User: The target is an oxidoreductase from an unclassified Streptomyces, possibly just one domain of it.

Target sequence: MVTTLAAAATFTIVMPTGTAFAMNEVSCADQGAFLRIQSHHSTGIKSEDCYANAGKVDFKGWWIDKISTGNNDVKLYDANGAVVSISRNRVVTYPNNPPKINAVEIL

Starting nanobody: DVQLQASGGGSVQAGGSLRLSCVASQNILRFRLMGWYRQVPGSQRERVALIAGDLSAYAGSVEGRFTISRDNAKNSIYLQMNNLKPEDSAVYYCRAQDSGTYWGQGTQVTVSS

Structure prediction before any mutation:
Amino acid sequence: MVTTLAAAATFTIVMPTGTAFAMNEVSCADQGAFLRIQSHHSTGIKSEDCYANAGKVDFKGWWIDKISTGNNDVKLYDANGAVVSISRNRVVTYPNNPPKINAVEIL
Amino acid sequence: DVQLQASGGGSVQAGGSLRLSCVASQNILRFRLMGWYRQVPGSQRERVALIAGDLSAYAGSVEGRFTISRDNAKNSIYLQMNNLKPEDSAVYYCRAQDSGTYWGQGTQVTVSS
Repeated sequence: MVTTLAAAATFTIVMPTGTAFAMNEVSCADQGAFLRIQSHHSTGIKSEDCYANAGKVDFKGWWIDKISTGNNDVKLYDANGAVVSISRNRVVTYPNNPPKINAVEIL
Repeated sequence: DVQLQASGGGSVQAGGSLRLSCVASQNILRFRLMGWYRQVPGSQRERVALIAGDLSAYAGSVEGRFTISRDNAKNSIYLQMNNLKPEDSAVYYCRAQDSGTYWGQGTQVTVSS
């Protein structure tokens, strides 16, 4: 799905051109290729964050409700110590028991 | 077209306080979520504080020290930062979200020990 909002395309153009050491948060408006994560906090706040480029981002204190990997191979570092791999072009939803995730990594 | 203008950064000694402001060009009631993120060069941008309606969420590292607030009349959110530590040094970014995501330009916070 392509959003009709120009803001997503504009942010993509403005996004840093250098590949930094860490995953970059990007606009979710153009979401097909990006890692897209819907998460929640114990307060009930829900957040949606989108990422590009290889790297690792801290997620401590959050549960993942849905993850779309886009063009990225991803690892989830579960708060219980498990490391879960999700290959690109996957959408995973956690309707009953969303995991608490310490970190997310794009390979 | 949504524009967010962040300000209020600066240099302060450890234990000090700063207040960040973010003014939106649009009525902030349109956004389901607003917040502050921070980034140290070479690292990922991390969530610091989020506000949605009457609810607020904070990173564990800033618990009890930072407070996010909103002033609808001024189309602004604020981050009151107390008891600042050297590890709080970063560029702080304001973020707003509806169906799209919008970022302000960063404001530098530097805490010296």

What is the site like?

Model: It is mostly strands, with adjoining loops. Target H41, I45, F59 and W62 offer packing surfaces, while target E25, E48 and D49 are acidic. Numbering runs sequentially along each chain, without an antibody scheme. All structures and outcomes here are computed predictions rather than laboratory measurements.

User: Binder A57, in CDR2, rests against target H41. What does the mutation A57P do?

Model: The modelled interface deteriorates, and the nanobody has no reliable placement. Proline may force an unsuitable backbone shape.

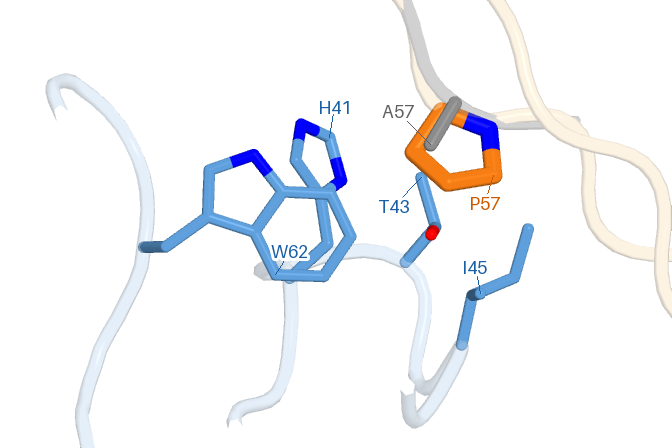
A57P is laid onto the earlier pose beside target H41, T43, I45 and W62, with the old side chain gray, the new orange and target residues blue. In every panel, a dashed line is a polar contact in that particular model; the text counts only contacts that most of the models share.

User: Binder Q97, in CDR3, hydrogen-bonds to the backbone of target E48. What about Q97N?

Model: Predicted binding is about the same, so Q97 stays. The shorter asparagine makes no lasting contact, but the pose shifts: binder S56's backbone hydrogen-bonds to target T43, and binder A57 meets target W62, perhaps compensating.

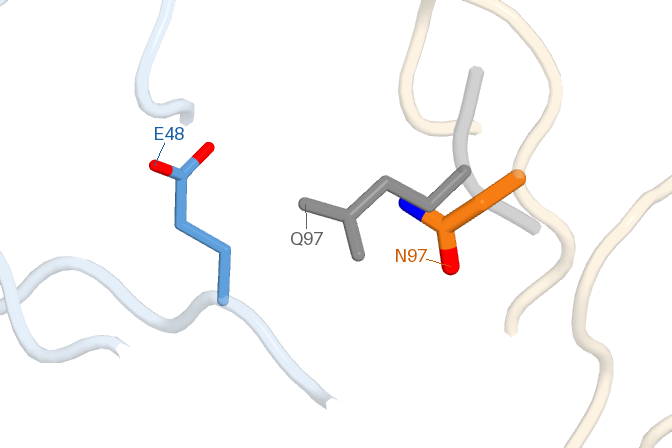
Q97N is shown with target E48.

User: And Y58N with Y102T? Binder Y58, in CDR2, grazes target H41, while CDR3's Y102 has no consistent partner.

Model: The modelled interface holds level, and neither mutation is kept. Binder N58 brushes target H41 and W62, binder T102 stays unengaged, and binder R95 loses its salt bridge to target E25.

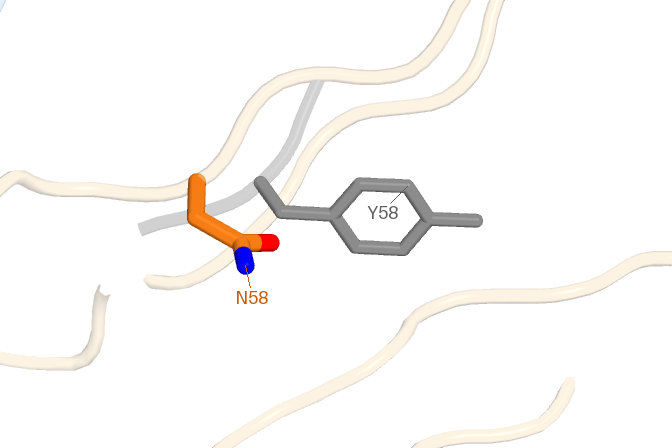
Y58N is shown with no target residue close enough to draw.

User: What about Y58G with R95Y? Besides Y58, this replaces the CDR3 arginine that forms salt bridges with target E25 and D49 and hydrogen-bonds to target E48's backbone.

Model: This variant is expected to be a weaker binder, with an uncertain pose. Losing charge pairing is a plausible cause, though glycine could also loosen CDR2.

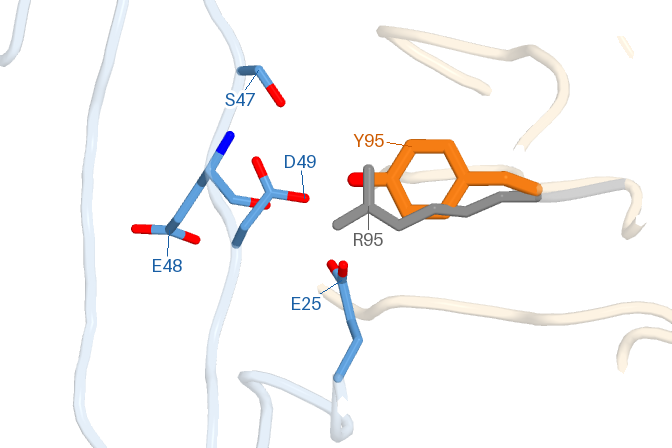
R95Y is laid onto the earlier pose near target E25, S47, E48 and D49.

User: How does A57Q with T101Y fare? Binder A57 lies on target H41, and CDR3's T101 skims target S27 and C28.

Model: The modelled interface deteriorates, leaving no dependable pose. Either larger side chain might crowd the target.

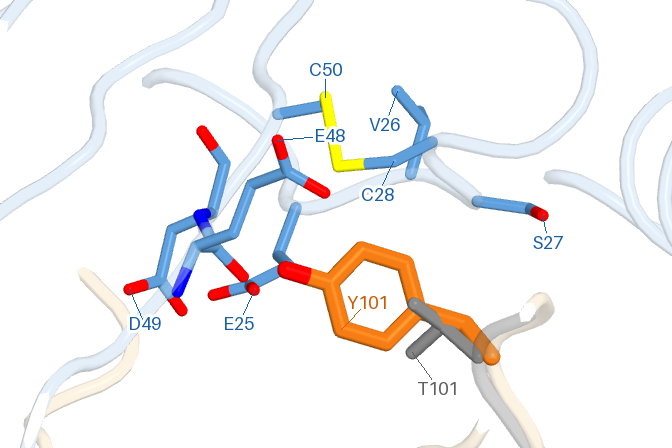
T101Y is laid onto the earlier pose near target residues including S27 and C28.

User: Binder L33, in CDR1, contacts target S47, and CDR2's L55 leans on target I45. What about L33I with L55F?

Model: A weaker binder is expected, and its position is unclear. Both mutations remain hydrophobic, which suggests a shape problem, but this pair cannot locate it.

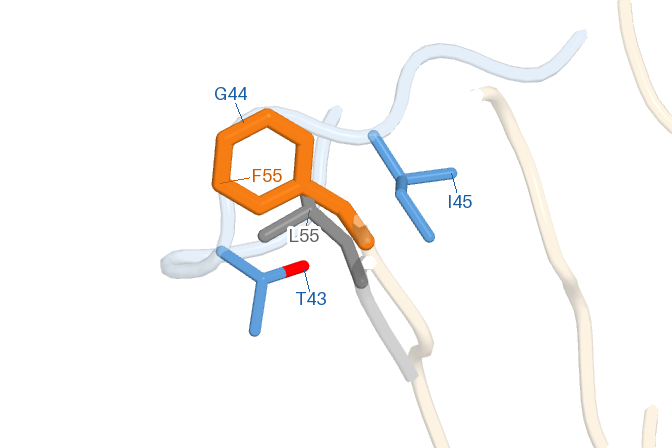
L55F is shown with target T43, G44 and I45.

User: And L55F alone, changing just the leucine against target I45?

Model: Again the modelled interface deteriorates without a convincing pose. L55F is enough to do harm, perhaps because its rigid ring fits poorly.

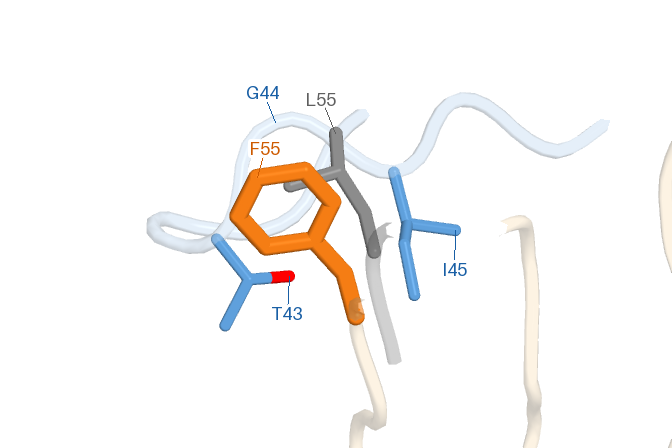
L55F appears beside target T43, G44 and I45.

User: What about R32A with Y58N? CDR1's R32 lightly contacts target K46 and E48, as binder Y58 does target H41.

Model: Expected binding hardly changes, so the start remains the best design so far. Binder A32 has no regular partner, and binder N58 skims target H41 and W62. Both positions seem peripheral in this pose.

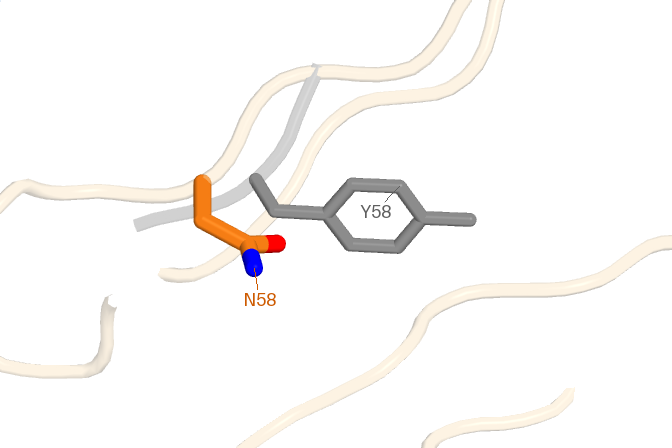
Y58N appears without any target residue near enough to draw.

User: T101G removes the binder side chain that brushes target S27 and C28. What happens?

Model: The modelled interface improves, making this the best design so far. Binder G101 only grazes target S27, the pose shifts, and binder R47 loses its hydrogen bond to target S47. These contacts do not explain the gain; glycine may let CDR3 settle more comfortably.

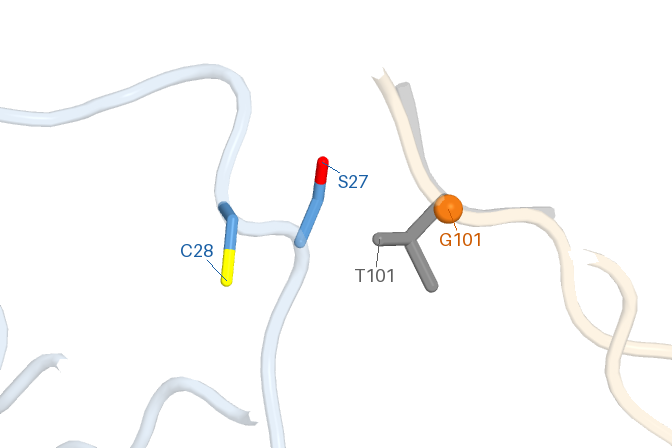
T101G is shown with target S27 and C28.

User: With T101G carried forward, what about L50F, where CDR2 rests on target W62?

Model: The modelled interface is comparable, so L50 stays. Phenylalanine also packs against target W62. As the pose shifts, binder E46 leaves the similarly charged target D58, while binder R47 loses its hydrogen bond to target S39. These effects may cancel.

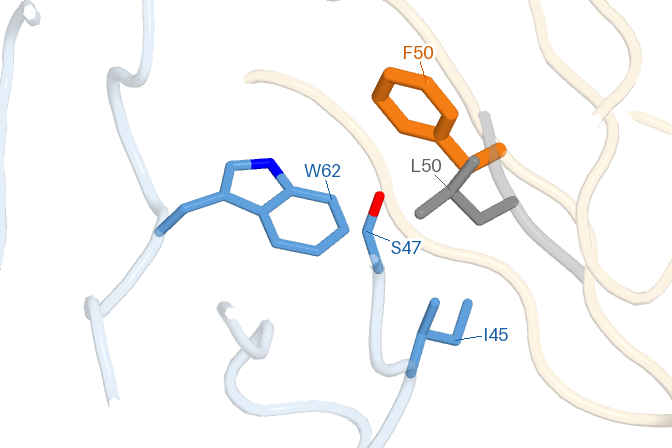
L50F is shown with target I45, S47 and W62.

User: And A57P with G101S, at the binder positions resting on target H41 and grazing target S27?

Model: A much weaker binder is expected, with no trustworthy placement. Proline was already unfavorable alone, and losing glycine may add to that.

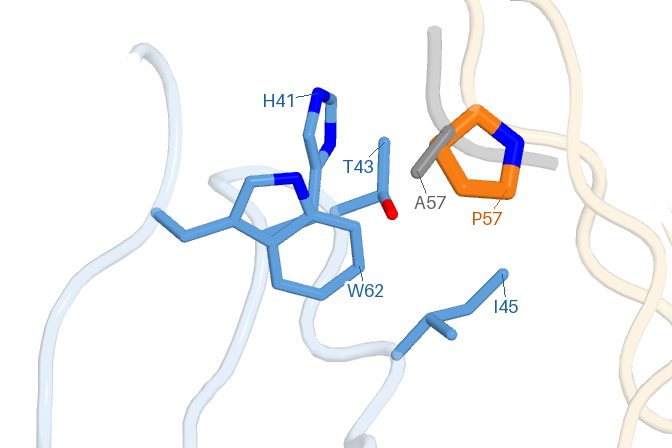
A57P is shown with target H41, T43, I45 and W62.

User: Binder L55 still contacts target I45. How does L55F fare now that T101G is present?

Model: The modelled interface deteriorates sharply, and the pose is unresolved. The CDR3 glycine apparently does nothing to accommodate this ring.

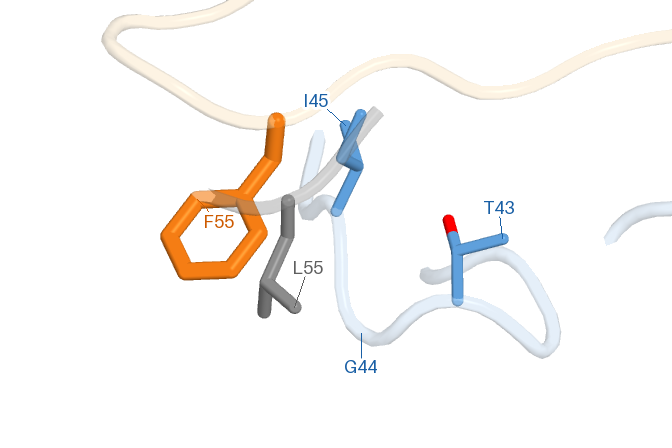
L55F is drawn alongside target T43, G44 and I45.

User: What about L50Y with G101K? Binder L50 lies against target W62, and binder G101 just reaches target S27.

Model: This variant is expected to bind far more weakly and cannot be placed reliably. Phenylalanine was tolerated at binder position 50, so tyrosine's hydroxyl or the lysine is more suspect than the ring itself.

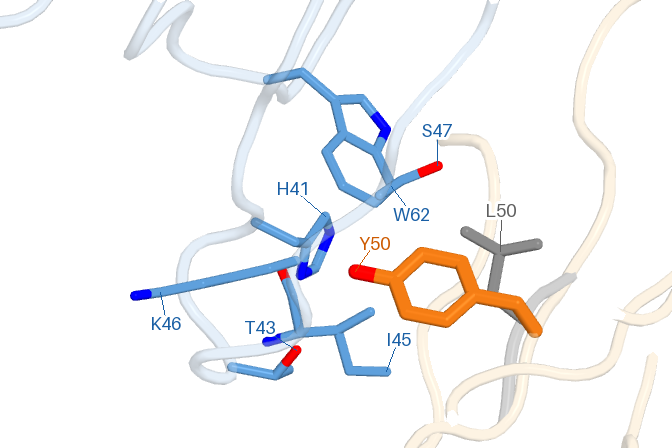
L50Y is laid onto the earlier pose near target residues including H41, I45 and W62.

User: And A57N with G101A, altering the binder's contact with target H41 and its light touch on target S27?

Model: The modelled interface deteriorates greatly, with no clear pose. Asparagine may crowd the site, or alanine may restrict CDR3; their effects cannot be separated.

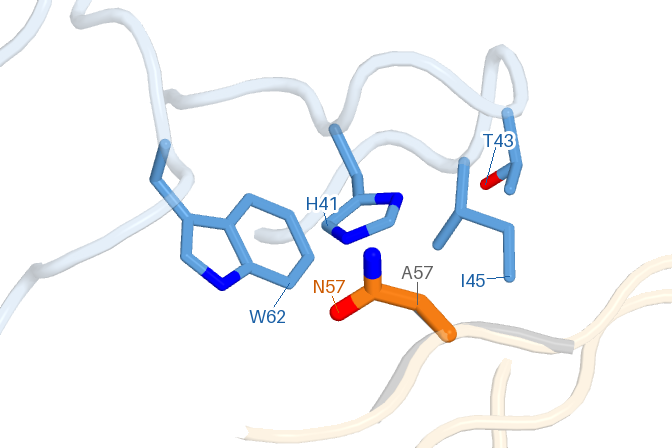
A57N is laid onto the earlier pose near target H41, T43, I45 and W62.

User: What about Y58F with Q97I? Binder Y58 skims target H41, and binder Q97 now only brushes target S47 and E48.

Model: Weaker binding is predicted, and the placement is doubtful. Isoleucine may suit this polar patch poorly, though the lost tyrosine hydroxyl could also matter.

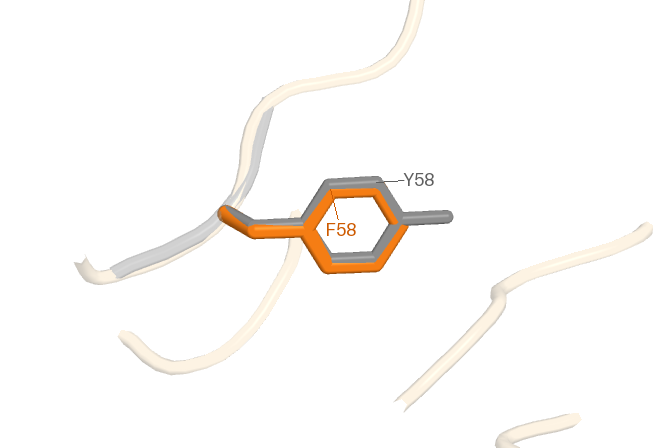
Y58F is laid onto the earlier pose, with no target residue close enough to draw.

User: L33V shortens the CDR1 side chain lying against target S47. What follows?

Model: A stronger binder is expected, and this becomes the best design so far. In a shifted pose, valine meets target I45, and binder Q97 gains a hydrogen bond to target S47. The smaller side chain may make room for that arrangement.

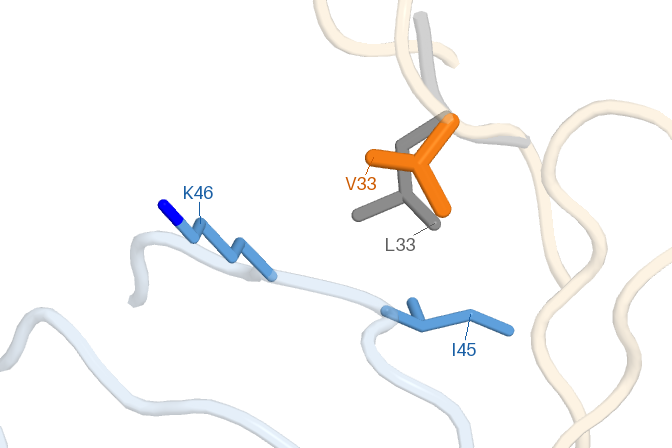
L33V is shown near target I45 and K46, with the old binder laid onto the new pose.

User: Keeping L33V, what does Y58I do where the binder grazes target H41?

Model: Predicted binding is essentially unchanged, so Y58 stays. The pose moves and isoleucine finds no steady partner, again suggesting this side chain contributes little.

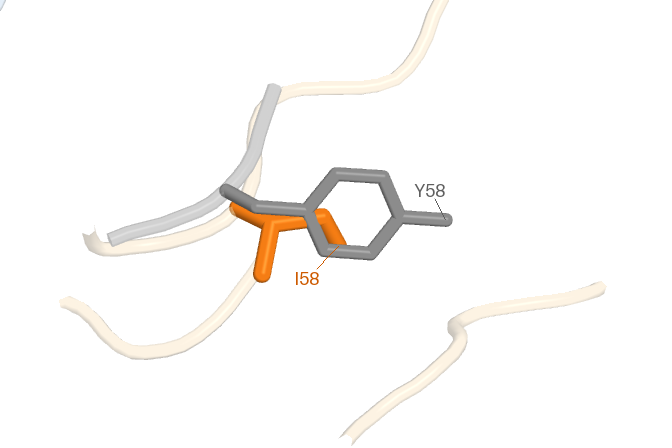
Y58I is shown with no target residue within drawing range.

User: And L55R with S56A? In CDR2, L55 now packs against target T43 and I45, while binder S56 brushes both.

Model: The modelled interface improves, and both mutations are kept. Binder R55 still lies against target I45 and adds a hydrogen bond to target T43's backbone; binder A56 retains the light contacts. Arginine's flexible stem and polar tip plausibly help, although neither mutation is isolated.

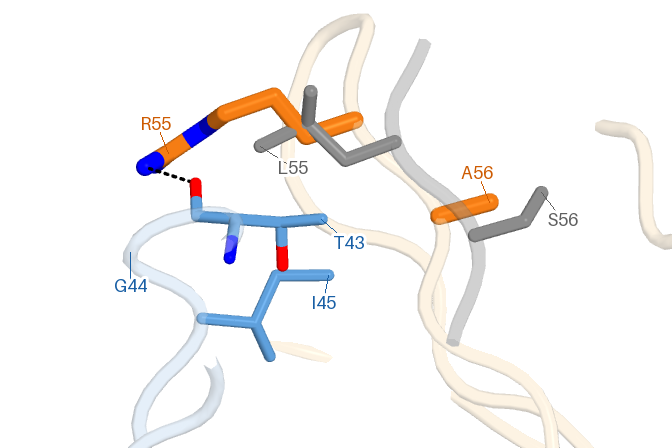
L55R and S56A are shown with target T43, G44 and I45.

User: Binder Q97 now hydrogen-bonds to target S47 and the backbone of target E48. What about Q97E?

Model: A far weaker binder is expected. The pose shifts and both bonds disappear, leaving only glancing contact. Glutamate lacks glutamine's side-chain hydrogen-bond donor, and the acidic patch probably repels it.

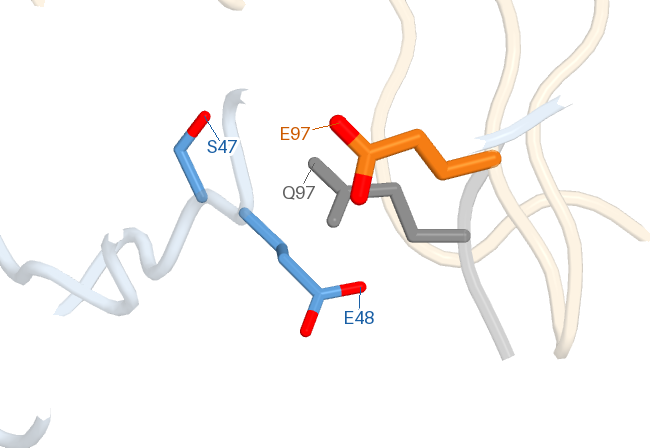
Q97E is shown with target S47 and E48.

User: Which design is best overall?

Model: The one carrying L33V, L55R, S56A and T101G. It is expected to be a much stronger binder than the start, with moderate confidence in its modelled interface.

Final sequence: DVQLQASGGGSVQAGGSLRLSCVASQNILRFRVMGWYRQVPGSQRERVALIAGDRAAYAGSVEGRFTISRDNAKNSIYLQMNNLKPEDSAVYYCRAQDSGGYWGQGTQVTVSS

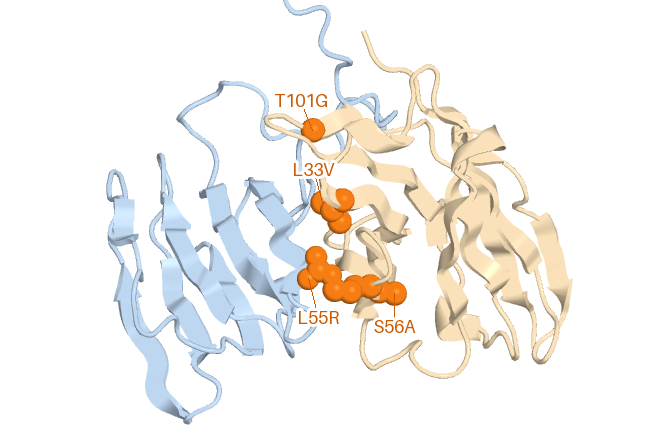
The final complex shows the target in pale blue and the binder in pale orange, with side chains that differ from the start as orange spheres.

User: What does this target want from a binder?

Model: The predictions favor positive charges and hydrogen-bond donors facing the acidic patch. Binder R95 pairs with target E25 and D49, and binder Q97 bonds to target S47 and target E48's backbone. The nanobody framework contributes too: its Y37 bonds to target S47 and D49, its W103 rests on target E25, and its R47 pairs with target D49 while lying against target F59 and W62. Those framework roles are inferred from contacts alone.

Around target H41, I45 and W62, the predictions favor hydrophobic packing by binder L50, A52 and A57, with binder R55, alongside A56, combining packing with a backbone hydrogen bond. They also prefer compact valine at binder position 33 and glycine at 101, while position 58 tolerates some variety.

They argue against putting proline at binder position 57, phenylalanine at 55 or glutamate at 97. Otherwise enlarging positions 57 and 101, or removing R95, also looks risky, though that evidence comes only from combined mutations.